# Substitutions in a Minibinder for a Bacterial Response Regulator

The binder covered a largely helical surface on a response regulator from an Anaerolineae bacterium. Leucines and phenylalanines lay there among charged side chains, next to a short loop, and the 75-residue minibinder set two helices against them.

Target sequence: MIRRILIVDDDPDILLLLTRSLTLVGPDYQLEVCQSGTEALTLGQIRPFDLVISDYSMDDLNGLQLASKLKERQPELKVILMSGNGYAGLAQKTAEAGLNGFISKPFKLAKVFETVRAVLEA

Starting binder sequence: SVEEELRKKEAQYREFLRIYNYHMRELARQEAKGKGARTQKKVREIKIVLRLLKENLEDLEEEIREVKRRGGLNQ

Predicted structure:
Amino acid sequence: MIRRILIVDDDPDILLLLTRSLTLVGPDYQLEVCQSGTEALTLGQIRPFDLVISDYSMDDLNGLQLASKLKERQPELKVILMSGNGYAGLAQKTAEAGLNGFISKPFKLAKVFETVRAVLEA
Amino acid sequence: SVEEELRKKEAQYREFLRIYNYHMRELARQEAKGKGARTQKKVREIKIVLRLLKENLEDLEEEIREVKRRGGLNQ
Repeated sequence: MIRRILIVDDDPDILLLLTRSLTLVGPDYQLEVCQSGTEALTLGQIRPFDLVISDYSMDDLNGLQLASKLKERQPELKVILMSGNGYAGLAQKTAEAGLNGFISKPFKLAKVFETVRAVLEA
Repeated sequence: SVEEELRKKEAQYREFLRIYNYHMRELARQEAKGKGARTQKKVREIKIVLRLLKENLEDLEEEIREVKRRGGLNQ
């Protein structure tokens, strides 16, 4: 079964690491990437995703806003947010919004793999 | 249990090492192709990924050492 994963982050090194690593974790993972919340929203209106992994801090739409808008079209979409320090309570807000995971930056790749597997296998 | 935690982290290490080795082989293939601009872009990208994977492998190595130390396996 194909699992379509969208990764949203403005840091190209994070996009490279995650795409080149996650494609080797699951034989059926298909990764798409983009660098902005607006681009991510456009892609979500064109095709469905099984999982979105999004940075919270983005200039145009933050990750919670993006998740809310994507879930309007796809209510069962799984969402993992990533965020650095300075956003106190964001992990709890992520859970209260019904989102599926939260990863602190800087992150360990093992935490990303564990969280992605847990969310997609739930 | 310490044994279960160690087994889990060693499995993570093997997975990351497999990914690292895959990209090492891909780097070698790209470098053998020569100097094209598209090839050089791929080489730069693979090198970035390898550096970041190596940092994660080193972190896992330290975590494994800490688990062994907690279990009294040569403390």

All structures and outcomes described here were computed, and none was measured in an experiment. Each variant was made from the running best, initially the starting binder, and replaced it only if predicted to bind better.

## L52E

Binder L52, on helix 2, rested against target D13 and L17. With L52E in place, the binder was predicted to bind far worse. No reliable pose emerged, probably because glutamate put a negative charge beside both a leucine and another acid.

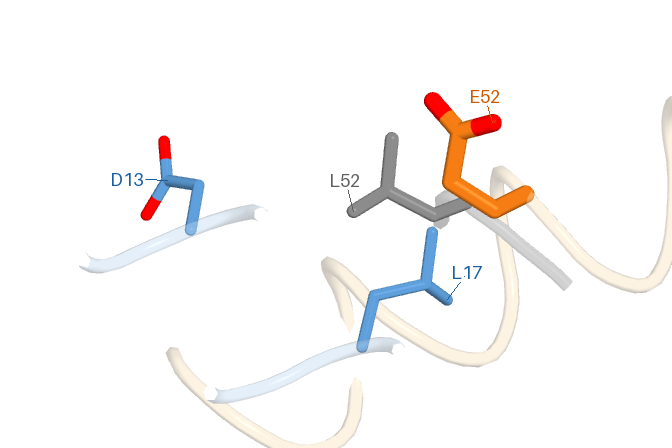
L52E near target D13 and L17, with the old side chain gray, the new one orange and target residues blue. Dashes in these pictures mark polar contacts in a single prediction; the text goes by what most predictions agree on, which may be fewer bonds.

## H23Q

Binder H23, on helix 1, lay against target R20. Given H23Q, predicted binding dropped sharply, and the binder could not be placed with confidence. The flat ring may have offered the arginine a surface that flexible glutamine could not.

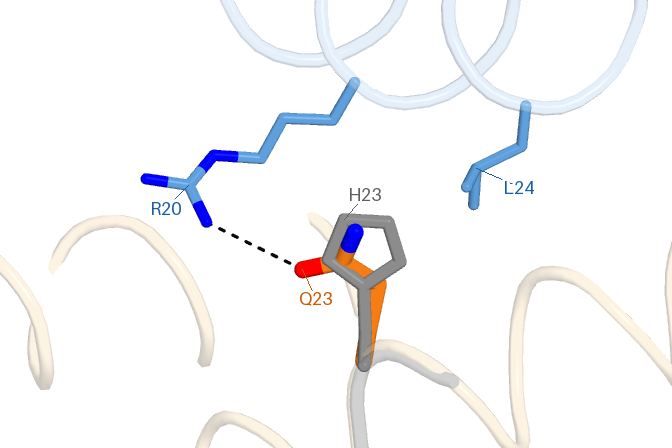
H23Q with target R20 and L24.

## E15K+F16V

On binder helix 1, E15 touched target F113 and formed a salt bridge with R117, while F16 contacted target L109, A110 and F113. The pair made the modelled hold much looser and the pose uncertain. Charge reversal beside an arginine, reduced hydrophobic bulk or both could have been responsible.

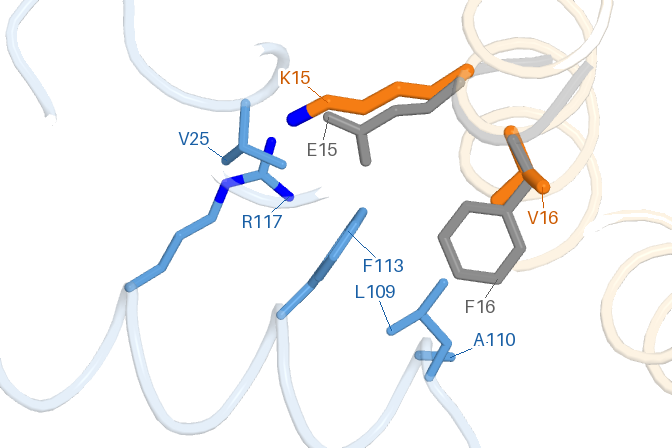
E15K+F16V laid onto the earlier pose, with target L109, A110, F113 and R117.

## E15A

This substitution changed only binder E15, the partner of target F113 and R117. Computed binding deteriorated severely versus the running best, leaving no dependable pose. Alanine introduced no repelling charge, so the glutamate's salt bridge, packing or both apparently mattered in their own right.

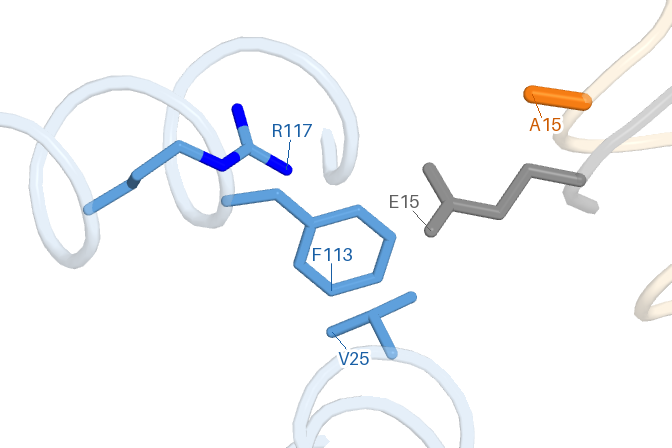
E15A with target V25, F113 and R117.

## E45T+L53D

On binder helix 2, E45 touched target L16 and paired with R20, while L53 met target L17. The binder bearing E45T+L53D greatly underperformed the running best in the prediction and had no convincing placement. Burying aspartate against leucine was a plausible cause, although the two effects were not separated.

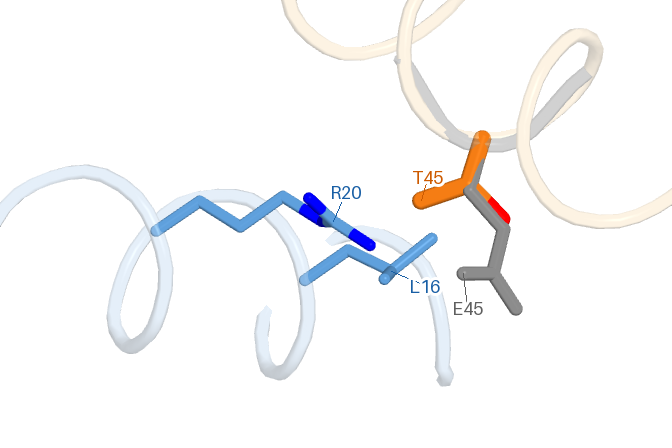
E45T laid onto the earlier pose, with target L16 and R20.

## K42V+L52M

Binder K42, on helix 2, had no steady target contact, whereas L52 met target D13 and L17. The predicted consequence of K42V+L52M was strengthened binding, and both substitutions were carried forward.

Binder V42 grazed target R20, M52 lay against target L17, and binder V49 gained contact with that same leucine. Flexible methionine may have let the helix settle more closely, but neither substitution could be credited alone.

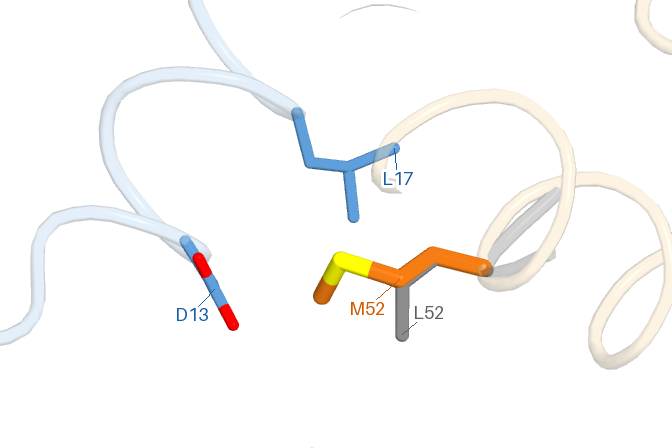
L52M with target D13 and L17.

## M52L+L53A

Binder M52 and L53 both contacted target L17. With M52L+L53A in place, the binder was expected to bind far worse, and its pose was unresolved. Because the starting design had accommodated leucine at position 52, the likelier cause was the gap left by alanine at 53.

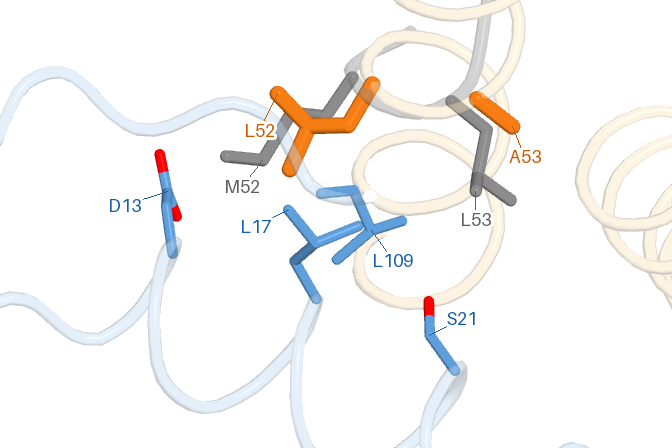
M52L+L53A laid onto the earlier pose, with target D13, L17, S21 and L109.

## N56D

Binder N56, on helix 2, hydrogen-bonded to the backbone of target L109. Given N56D, modelled binding fell steeply, with no trustworthy pose. Aspartate has a similar shape but is charged and lacks the amide's hydrogen-bond donor, and either difference might have been costly against the backbone.

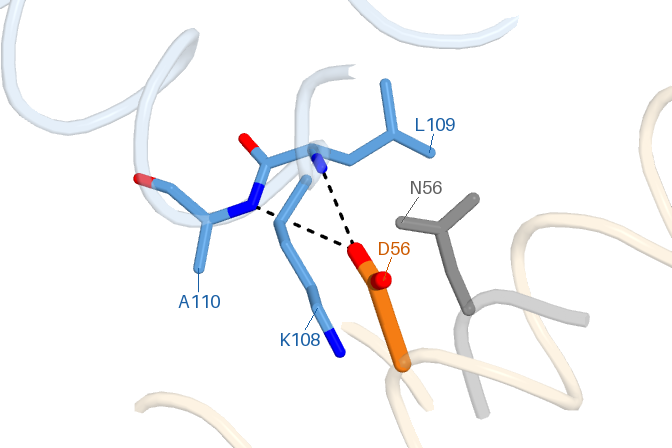
N56D with target K108, L109 and A110.

## K8Y

Binder K8, on helix 1, formed a salt bridge with target E114. Changing it to tyrosine loosened the predicted hold. Y8 only brushed the glutamate, and a new hydrogen bond from binder R18 to the backbone of target L24 apparently did not repay the lost charge pair.

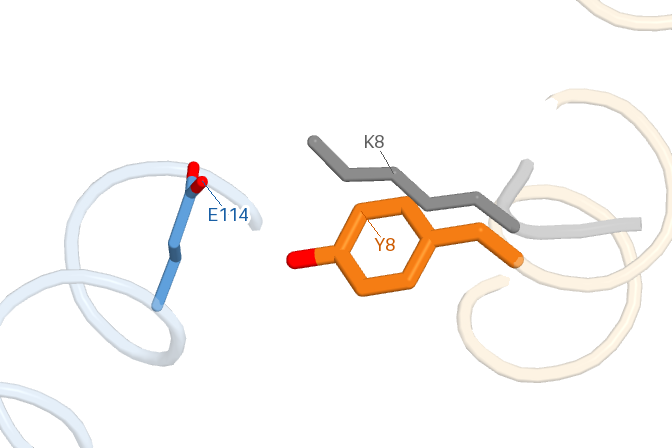
K8Y with target E114.

## N56Q

This substitution lengthened binder N56, the partner of the target L109 backbone, by one methylene group. Computed binding improved over the running best, and N56Q was kept.

Q56 retained the hydrogen bond and also packed against target L109. Elsewhere, binder Q12 lost its hydrogen bond to target E114 and gained contact with A110. The longer neutral amide probably suited the backbone while supplying extra packing surface.

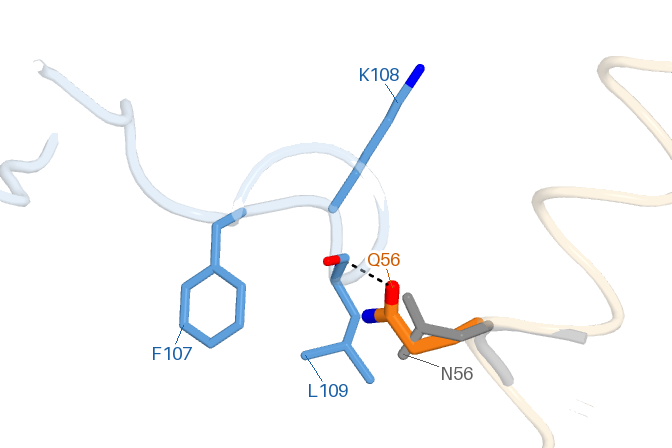
N56Q with target F107, K108 and L109.

## Y22I

Binder Y22, on helix 1, leaned on target L24. The binder bearing Y22I was predicted to underperform the running best. I22 still touched the leucine, so the contacts alone did not explain the decline, though a broad ring may have covered it better.

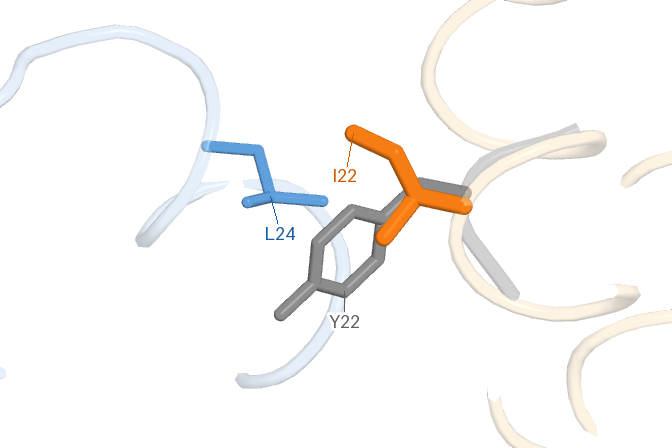
Y22I with target L24.

## F16I

Binder F16 contacted target L109, A110 and F113. The modelled consequence of F16I was stronger binding, and this variant became the running best.

I16 touched only target A110, while binder Q56 gained a hydrogen bond to the backbone of target F107. A smaller hydrophobic side chain may have allowed a closer approach to the loop, an example of how a substitution can act beyond its own contacts.

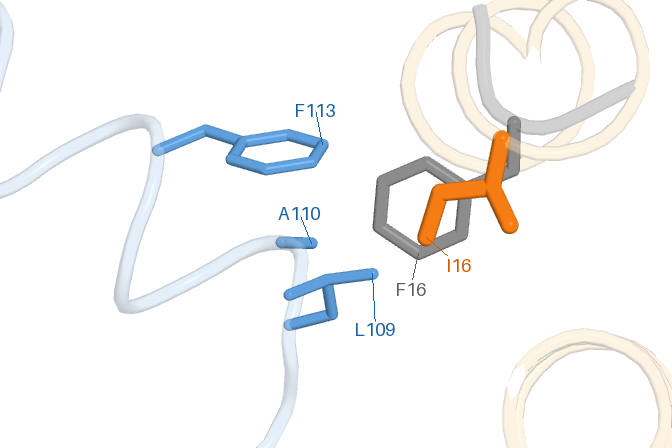
F16I with target L109, A110 and F113.

## V42Y

Binder V42 made only glancing contact with target R20. With V42Y in place, the binder was predicted to bind about as well, so valine stayed. Y42 rested against the arginine, but this seemingly peripheral contact brought no clear benefit.

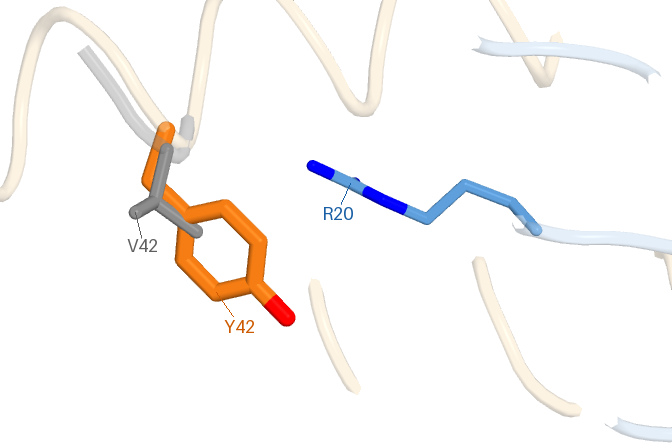
V42Y with target R20.

## Y22W

Binder Y22 covered target L24. Given Y22W, computed binding stayed level, and tyrosine was retained. W22 kept the contact, consistent with a preference for aromatic rings here. The salt bridge between binder E45 and target R20 disappeared without an evident net cost.

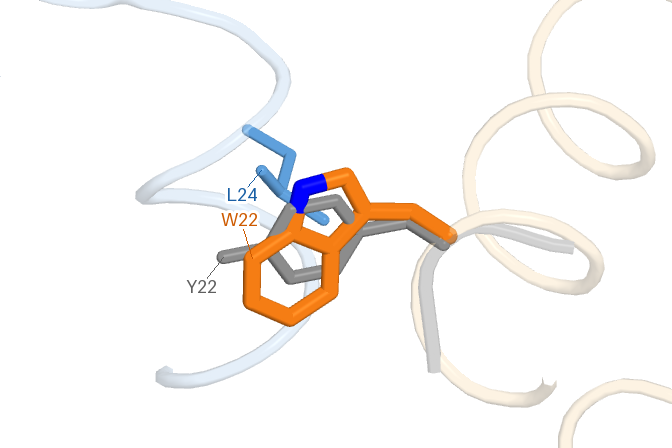
Y22W with target L24.

## V49L+Q56N

On binder helix 2, V49 contacted target L16, L17 and R20, while Q56 touched target L109 and bonded to the F107 and L109 backbone. The pair left the predicted hold neither tighter nor looser and was not adopted.

L49 kept the same partners, and N56 lost only the bond to target F107. Binder E45 parted from target L16 and R20, and binder I48 from target D13. Since glutamine had earlier been favored at 56, the larger leucine may have offset its removal.

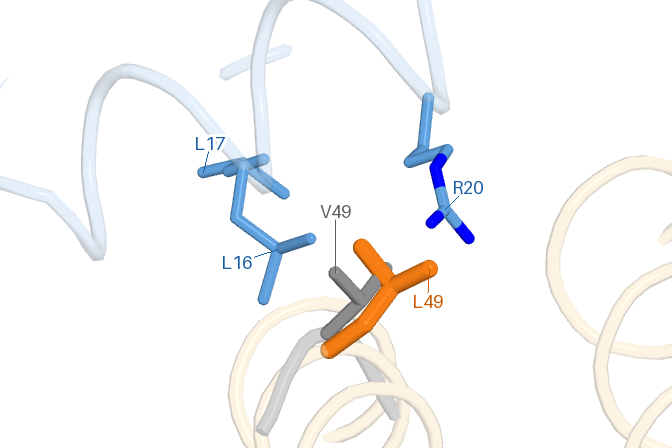
V49L with target L16, L17 and R20.

## I46L

Binder I46, on helix 2, scarcely reached target R20. With I46L, modelled binding held steady versus the running best, which remained unchanged. L46 met the arginine more fully, again suggesting that extra packing there added little.

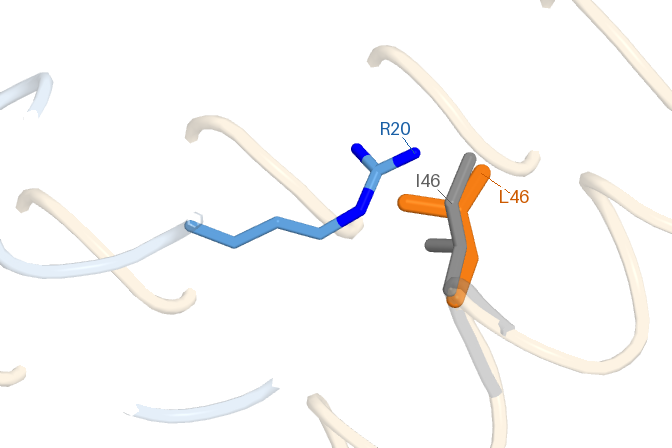
I46L with target R20.

## E45F

Binder E45 lay against target L16 and formed a salt bridge with R20. The binder bearing E45F fell far short of the running best in the prediction, with no credible pose. Earlier variants had lost that bridge without net harm, so the bulky ring probably added a problem of fit.

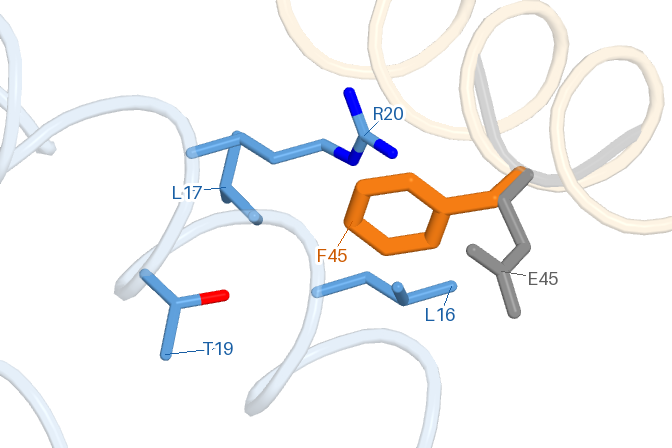
E45F laid onto the earlier pose, with target L16, L17, T19 and R20.

## E45H+V49I

Binder E45 and V49 both contacted target L16 and R20, and V49 also reached target L17. The expected consequence of E45H+V49I was weakened binding. H45 kept its packing but lacked the salt bridge, and I49 lost target L17. Either substitution might have disturbed the seating of helix 2.

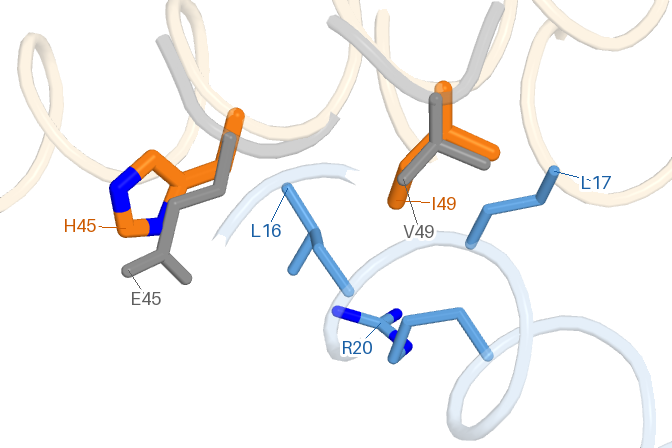
E45H+V49I with target L16, L17 and R20.

## The final design and what the target favored

The best design overall carried F16I+K42V+L52M+N56Q. It was predicted to bind far better than the starting binder, and its interface was modelled with confidence.

Final binder sequence: SVEEELRKKEAQYREILRIYNYHMRELARQEAKGKGARTQKVVREIKIVLRMLKEQLEDLEEEIREVKRRGGLNQ

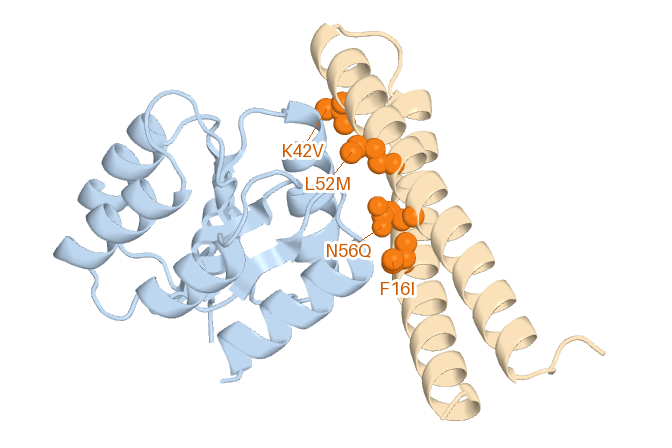
The final complex, with the target pale blue, the binder pale orange and side chains that differ from the start as orange spheres.

The predictions favored a hydrophobic center, with binder V49, M52 and L53 gathered around target L17 and binder I48 beside target L16. On helix 1, they favored isoleucine over phenylalanine at 16, an aromatic ring at 22 against target L24, and histidine over glutamine at 23 against target R20. Binder I19 spanned target L24 and F113 but was never varied.

Around this center, the predictions favored complementary polar groups: binder E15 opposite target R117, binder K8 opposite target E114, and a neutral amide at 56, preferably glutamine, against the target backbone. Binder E63 paired with target K108, though its importance went untested. Glutamate remained the preferred residue at 45, even though its salt bridge appeared dispensable, and added packing from 42 or 46 made little difference.

The predictions argued against acids at binder positions 52 and 56, phenylalanine at 45, and removal of the charges at 8 and 15. Less directly, since the evidence came from paired substitutions, they also disfavored a small or acidic side chain at 53.